Reviewing a minibinder against a bacterial CopG-like ribbon-helix-helix protein

The binder covers a largely helical patch on a bacterial CopG-like ribbon-helix-helix domain-containing protein, where nonpolar side chains lie among charged ones, and extends onto neighbouring loops. It is a 93-residue minibinder that presents strands and loops to this surface. All structures and effects described here come from computer prediction, and none has been confirmed by experiment.

Target sequence: MRLDQEGLSEMSVRITIDLPEALIERLESAAQSQRRSVADVVREFVIDNWKLRPRLPDDVEAELAALPSLSDETLWLLACNTLTTEEQQHLSYLNREAKERALTEEENKQLDALLDKYDRMMVRRAQAALILKNRGHDLSDPSVLRAQ

Starting binder: SELPVRLIGVRITRLDLFVFELELTVEDEDGREYVLTTEVDVSKSNRPFSPVTVREEVDGREIVLNIGVEVLPGGQAVVEYDGTLFVAEIEEQ

Modelled complex:
Amino acid sequence: MRLDQEGLSEMSVRITIDLPEALIERLESAAQSQRRSVADVVREFVIDNWKLRPRLPDDVEAELAALPSLSDETLWLLACNTLTTEEQQHLSYLNREAKERALTEEENKQLDALLDKYDRMMVRRAQAALILKNRGHDLSDPSVLRAQ
Amino acid sequence: SELPVRLIGVRITRLDLFVFELELTVEDEDGREYVLTTEVDVSKSNRPFSPVTVREEVDGREIVLNIGVEVLPGGQAVVEYDGTLFVAEIEEQ
């Protein structure tokens, strides 16, 4: 089930931290060159380098860490790898039924398993695609990453 | 009734720490293009990506997109639609 994010209101939390003086000087230099506040530079750094997604299982993290060592050909195969047609049809069916009725306990287990498989594959596909882009491949035409 | 389209382009702009605006360019069977806009707060999903449903009515028909959004380090994002991945640079305001 995908949820609309309409109507949600959120608050931010402020924290205060102490950093080494040498690091502060580097942050100030970076901020000045970008015409930004030090706080904005730090905020962006945390966002860019902190994982924005929930913590992944250890086995998935290990797979992602190994992807940069793979050949371009293997990365292309991973970027195109997704659920089988049968699995996708079953996931679509369960998602549709869940909007109309309460799923049985067995159906919920099946949905959770398919979603977990889909999520793991999506994470690998995304990382593979990013590595290929960073190696200089042209991904502007999305058809090159079409699921097989 | 639904208007069949395919996603052909994505722009993503950061509005806040975890909030992004998506501009989704779609094309119908006649080659007509439409731009749909939505916001996503990626902090609201406990999955590795944020599911988003976007709806727009055109000439009595409805465009419906179900996408997944994953924001990655280095100012990049991936949008998944119908098995296809779109890699985009995040634009800053």

Mutations are always in the binder, and target residues are identified as such. Each trial is made on the running best, initially the starting binder, and compared with it.

The first trial, L85V, shortens a strand 7 leucine that rests against target M122, R125 and L145. It is predicted to destabilize the complex. Valine keeps only L145, and the binder shifts, with F49 leaving target Y118 and D119 for V123. The shorter side chain probably cannot span the space between these target residues.

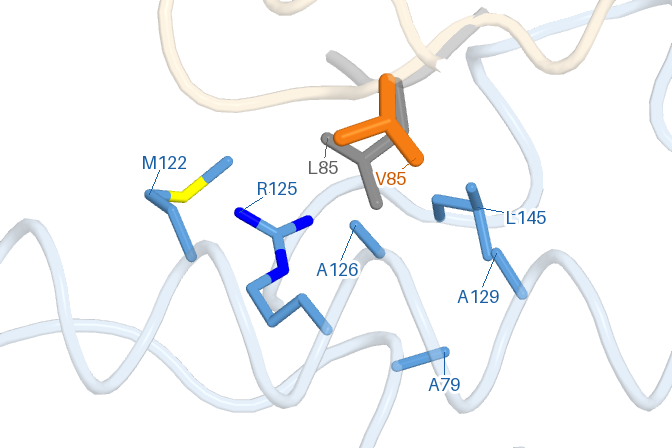
L85V near target M122, R125 and L145, with the old side chain gray, the new one orange and target residues blue. In every panel, a dashed line is a polar contact in that particular model; the description keeps to bonds found in a majority of the models.

V52W enlarges a strand 4 residue that has no steady contact with the target. Predicted stability stays about the same. Tryptophan finds no partner either, although the binder moves and F49 loses target D119. Bulk seems to add little where it does not meet the target.

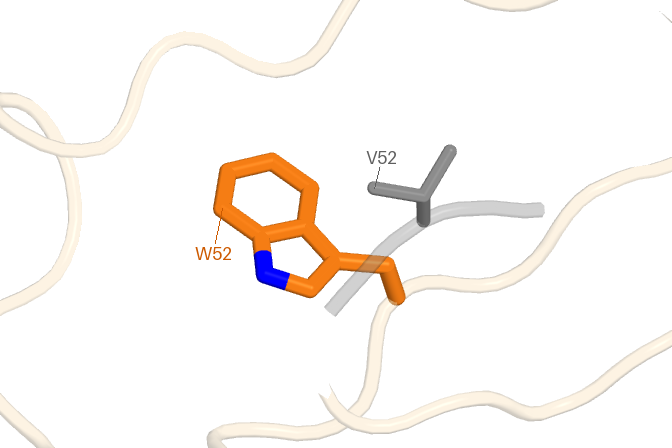
V52W, with no target residue close enough to draw.

D16Y replaces a strand 1 aspartate that also lacks a lasting contact. The complex is predicted to be about as stable as before. The tyrosine remains unengaged, which may explain this, and a new hydrogen bond from T84 to target R146 brings no evident benefit.

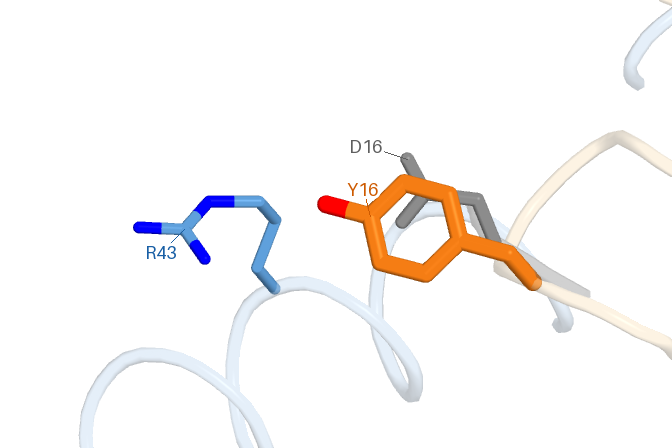
D16Y beside target R43.

E70L removes a strand 5 glutamate that forms a salt bridge with target R53. This mutation is predicted to stabilize the complex and becomes part of the running best. Leucine settles against target V123, and as the binder shifts, F49 also reaches V123 and L85 meets target A126. Covering nonpolar helix surface is plausibly worth more than an ion pair that competes with water.

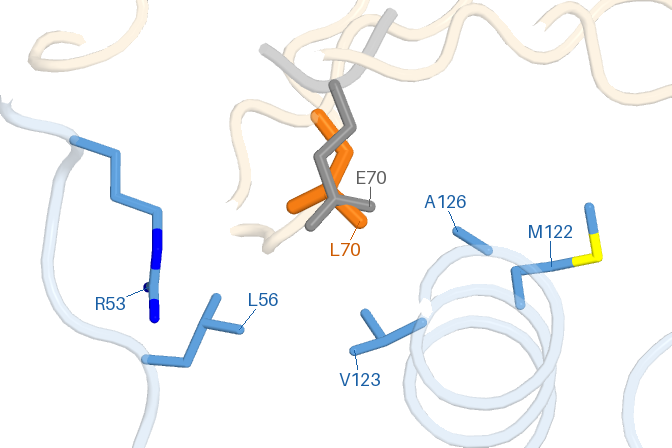
E70L with target R53, M122, V123 and A126.

L85W puts a large ring in place of the leucine, which now touches target M122, R125 and A126. The prediction is a less stable complex. Tryptophan retains those partners and adds L145, but G83 trades its hydrogen bond to target R125 for one to A147, and T84 comes away from target P142. Since both a smaller and a larger residue fare worse, the site appears to suit leucine's size and shape.

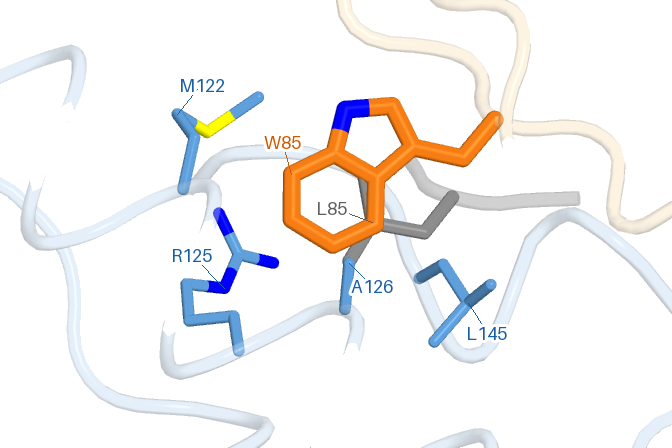
L85W among target M122, R125, A126 and L145.

P48G strips the side chain from a loop proline lying against target L56, D119 and V123. This is predicted to destabilize the complex. Glycine only grazes L56 and V123. The loss of the ring probably costs both nonpolar contact and the backbone restraint that holds the loop in shape.

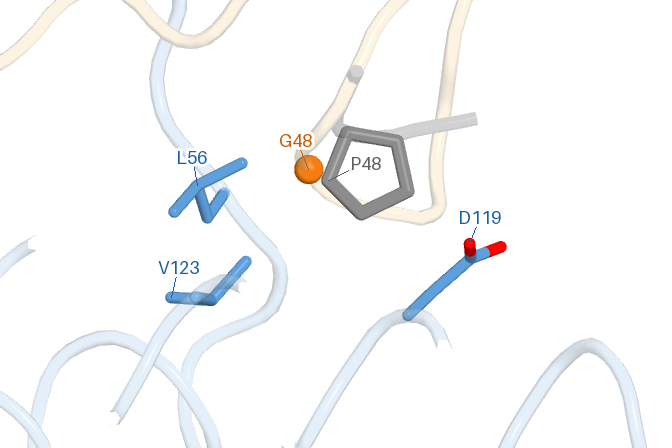
P48G facing target L56, D119 and V123.

G83N adds a side chain to a strand 7 glycine whose backbone hydrogen-bonds to target R125. A more stable complex is predicted, so the running best now carries E70L/G83N. The R125 bond remains and a backbone bond to target A147 forms, while P48 and L70 meet target R53 and V71 meets target L52. Glycine made the A147 bond in the starting design, so asparagine may help indirectly, by steadying a favorable backbone conformation.

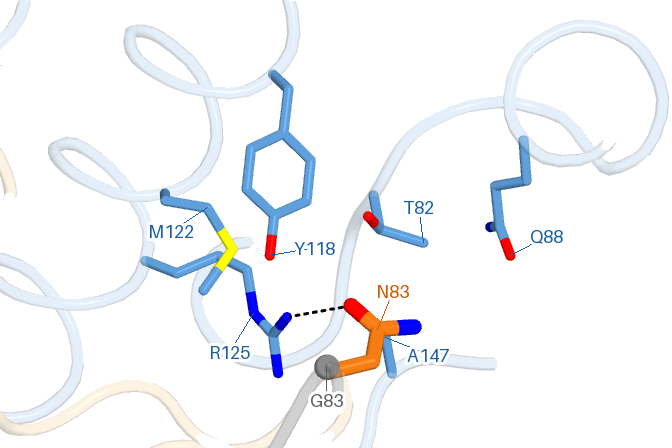
G83N near target Y118, M122, R125 and A147.

P48L/E80D/N83D changes the proline touching target R53, D119 and V123, a glutamate that hydrogen-bonds to target Y118 and touches M122, and the asparagine bonded to target R125 and A147. Together they are predicted to destabilize the complex. In a shifted arrangement, L48 reaches target P57 and R120 in place of R53, D80 keeps the glutamate's partners, and D83 loses A147. Giving up proline again may matter, but no single mutation can be blamed.

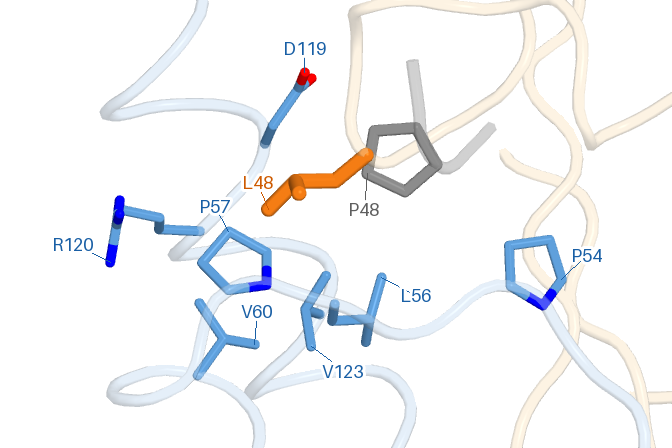
P48L with target P57, D119, R120 and V123.

V78T introduces a hydroxyl into a strand 6 valine that sits against target A126. Predicted stability is essentially unchanged. Threonine keeps the contact, probably because its branched shape closely resembles valine's.

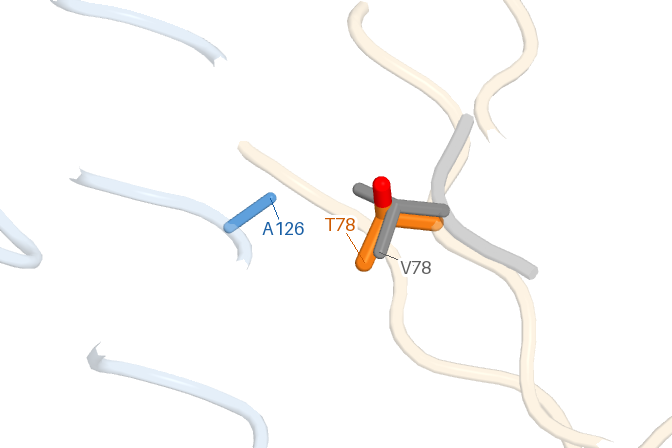
V78T next to target A126.

S45A/F49Q/V78Y alters a loop serine that brushes target P54, the phenylalanine lying on target M122 and V123, and the valine at target A126. The set is predicted to destabilize the complex greatly. A45 has no steady partner and Q49 only skims the helix, while Y78 stays on A126 and hydrogen-bonds to its backbone. Replacing an aromatic ring with a polar amide over nonpolar surface is a likely cost, though crowding by the tyrosine could contribute too.

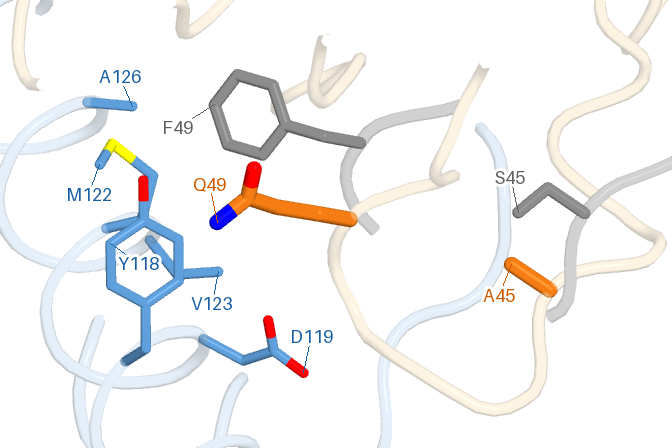
F49Q and S45A, shown with target Y118, D119, M122 and V123.

S45G/F49Y/E89K changes the same serine and phenylalanine, along with a loop glutamate salt-bridged to target K133. Here the predicted effect is destabilization. G45 makes no lasting contact, Y49 keeps target M122 and hydrogen-bonds to D119 but leaves V123, and K89 scarcely meets K133. Lost nonpolar contact and the pairing of like charges are both reasonable explanations, and this trial cannot separate them.

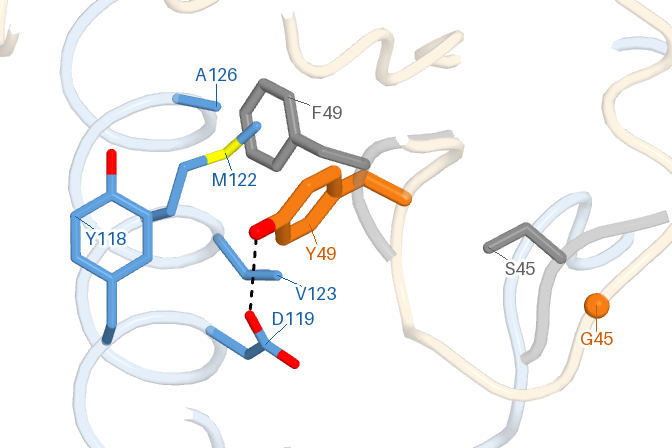
F49Y and S45G, shown with target D119, M122 and V123.

G68A adds a methyl group to a strand 5 glycine with no steady target contact. It is predicted to destabilize the complex. Alanine does not engage the target either, and P48 loses target R53. The contacts do not readily explain the result, though the binder's own fold may have little room here.

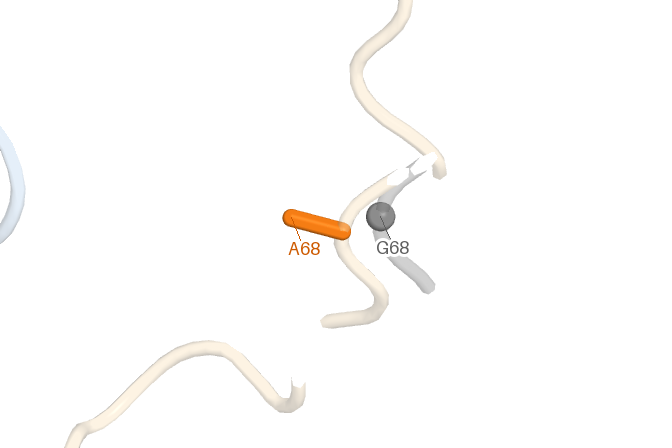
G68A, with no target residue near enough to show.

L17F enlarges a loop leucine that touches target I47. The prediction shows no appreciable change in stability. Phenylalanine keeps I47 and extends to target W50 and L52, so a wider reach at this edge does not appear to be enough.

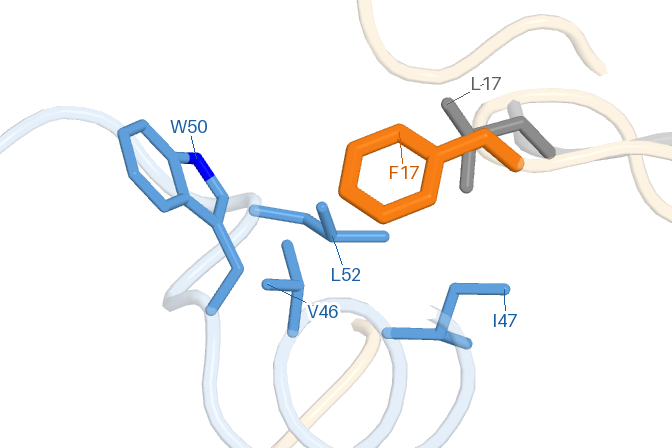
L17F with target I47, W50 and L52.

R47F replaces the loop arginine that forms a salt bridge with target D119. The complex is predicted to be strongly destabilized. The ring lies against target L56, P57, V60 and R120, but the salt bridge is gone, and P48 and L70 both leave target R53. Unlike the ion pair at position 70, this one seems important, perhaps because it satisfies an acid that the binder's loop partly covers.

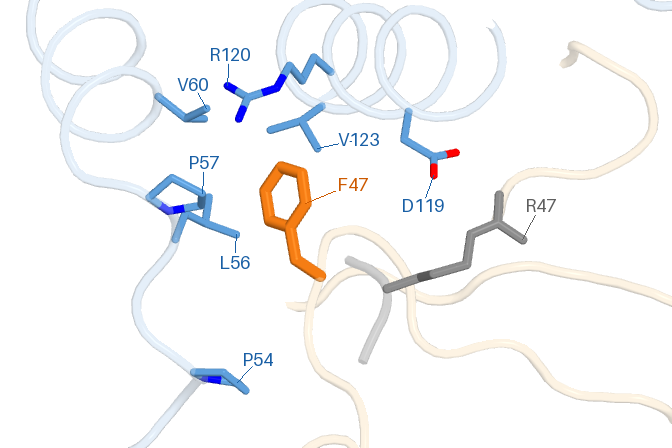
R47F near target L56, P57, V60, D119 and R120.

F49L changes only the phenylalanine on target M122 and V123. On its own, this mutation is predicted to destabilize the complex. Leucine holds M122 but misses V123, and binder contacts with target L52 and R53 lapse. Being nonpolar is apparently insufficient: of the residues tried here, only phenylalanine spans M122 and V123.

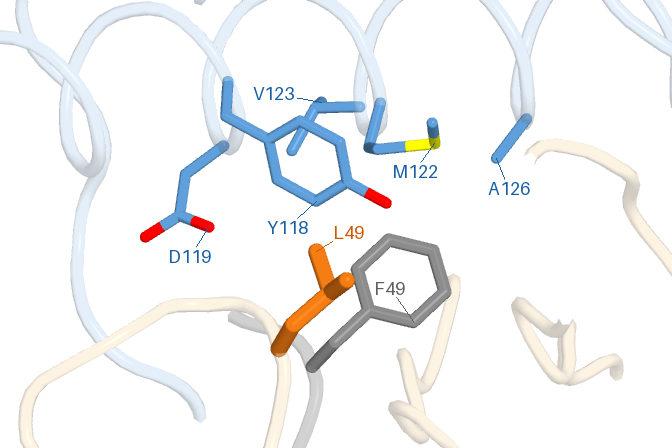
F49L over target M122 and V123.

L17A trims the leucine next to target I47. Stability is predicted to remain much the same. Alanine still reaches I47, and with both larger and smaller residues tolerated, this side chain probably contributes little.

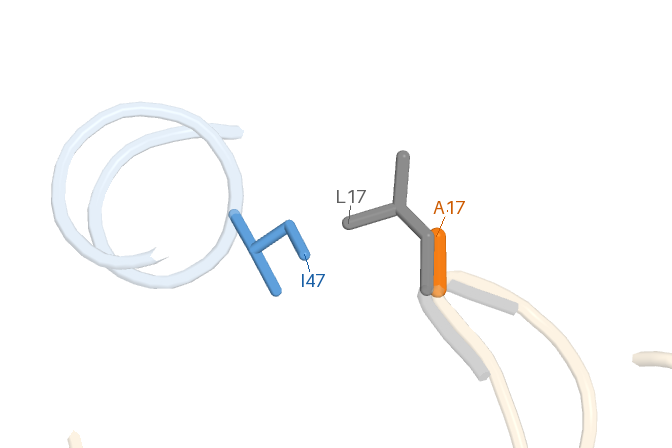
L17A beside target I47.

I12V/Q76F/E80D changes a strand 1 isoleucine with no steady contact, a strand 6 glutamine resting on target L130, and the glutamate that engages target Y118 and M122. The combination is predicted to stabilize the complex and is carried into the running best. V12 remains out of contact, F76 only grazes L130, and D80 has no lasting partner. The binder shifts, however, bringing R14 and L17 to target L52 and F18 to target R53. The gain may come from this repositioning, and it cannot be assigned to any one mutation.

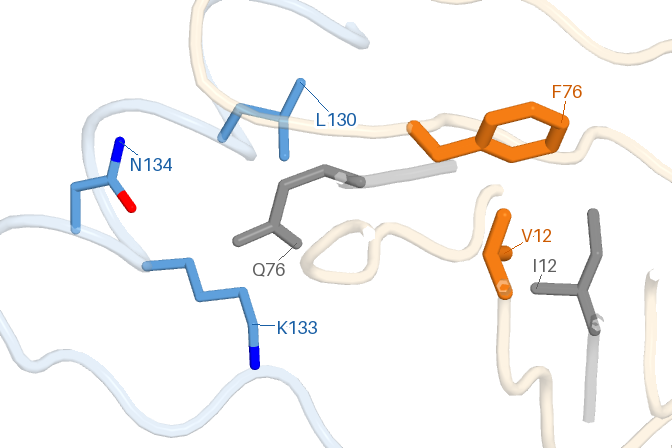
Q76F and I12V, shown with target L130, K133 and N134.

The best design overall carries I12V/E70L/Q76F/E80D/G83N. Its modelled interface is confident, and the complex is predicted to be far more stable than with the starting binder.

Final binder: SELPVRLIGVRVTRLDLFVFELELTVEDEDGREYVLTTEVDVSKSNRPFSPVTVREEVDGREIVLNIGVLVLPGGFAVVDYDNTLFVAEIEEQ

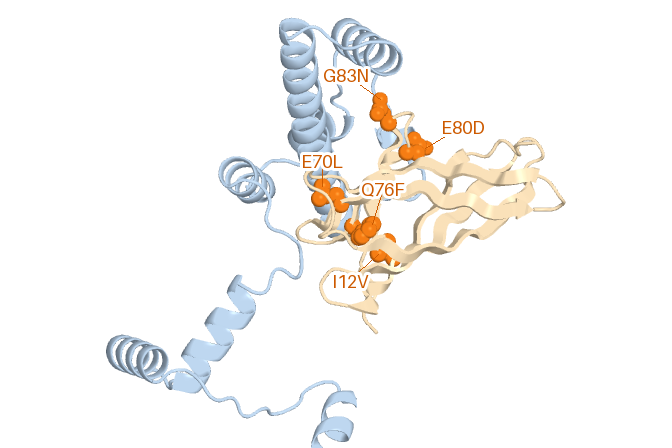
The final complex, with the target pale blue, the binder pale orange and side chains that differ from the start as orange spheres.

The predictions favor a binder that covers the nonpolar helix face at target M122, V123 and A126 with closely fitted side chains: proline at 48, phenylalanine at 49 and leucines at 70 and 85. They also favor arginine at 47 to pair with target D119, and asparagine over glycine at 83, where the final model shows a hydrogen bond to target Y118. Around this core, binder F18 lies on target L52, R53 and P54, while L72 and V87 cover target L130, although these positions are untested.

The predictions argue against removing the charge at 47, loosening the loop at 48, shrinking 49, using valine or tryptophan at 85, and replacing glycine with alanine at 68. Positions 16, 17 and 52 tolerate the changes tried without predicted gain, as does threonine at 78. Across these models, fit to the central helix appears to matter more than simply touching more of the target.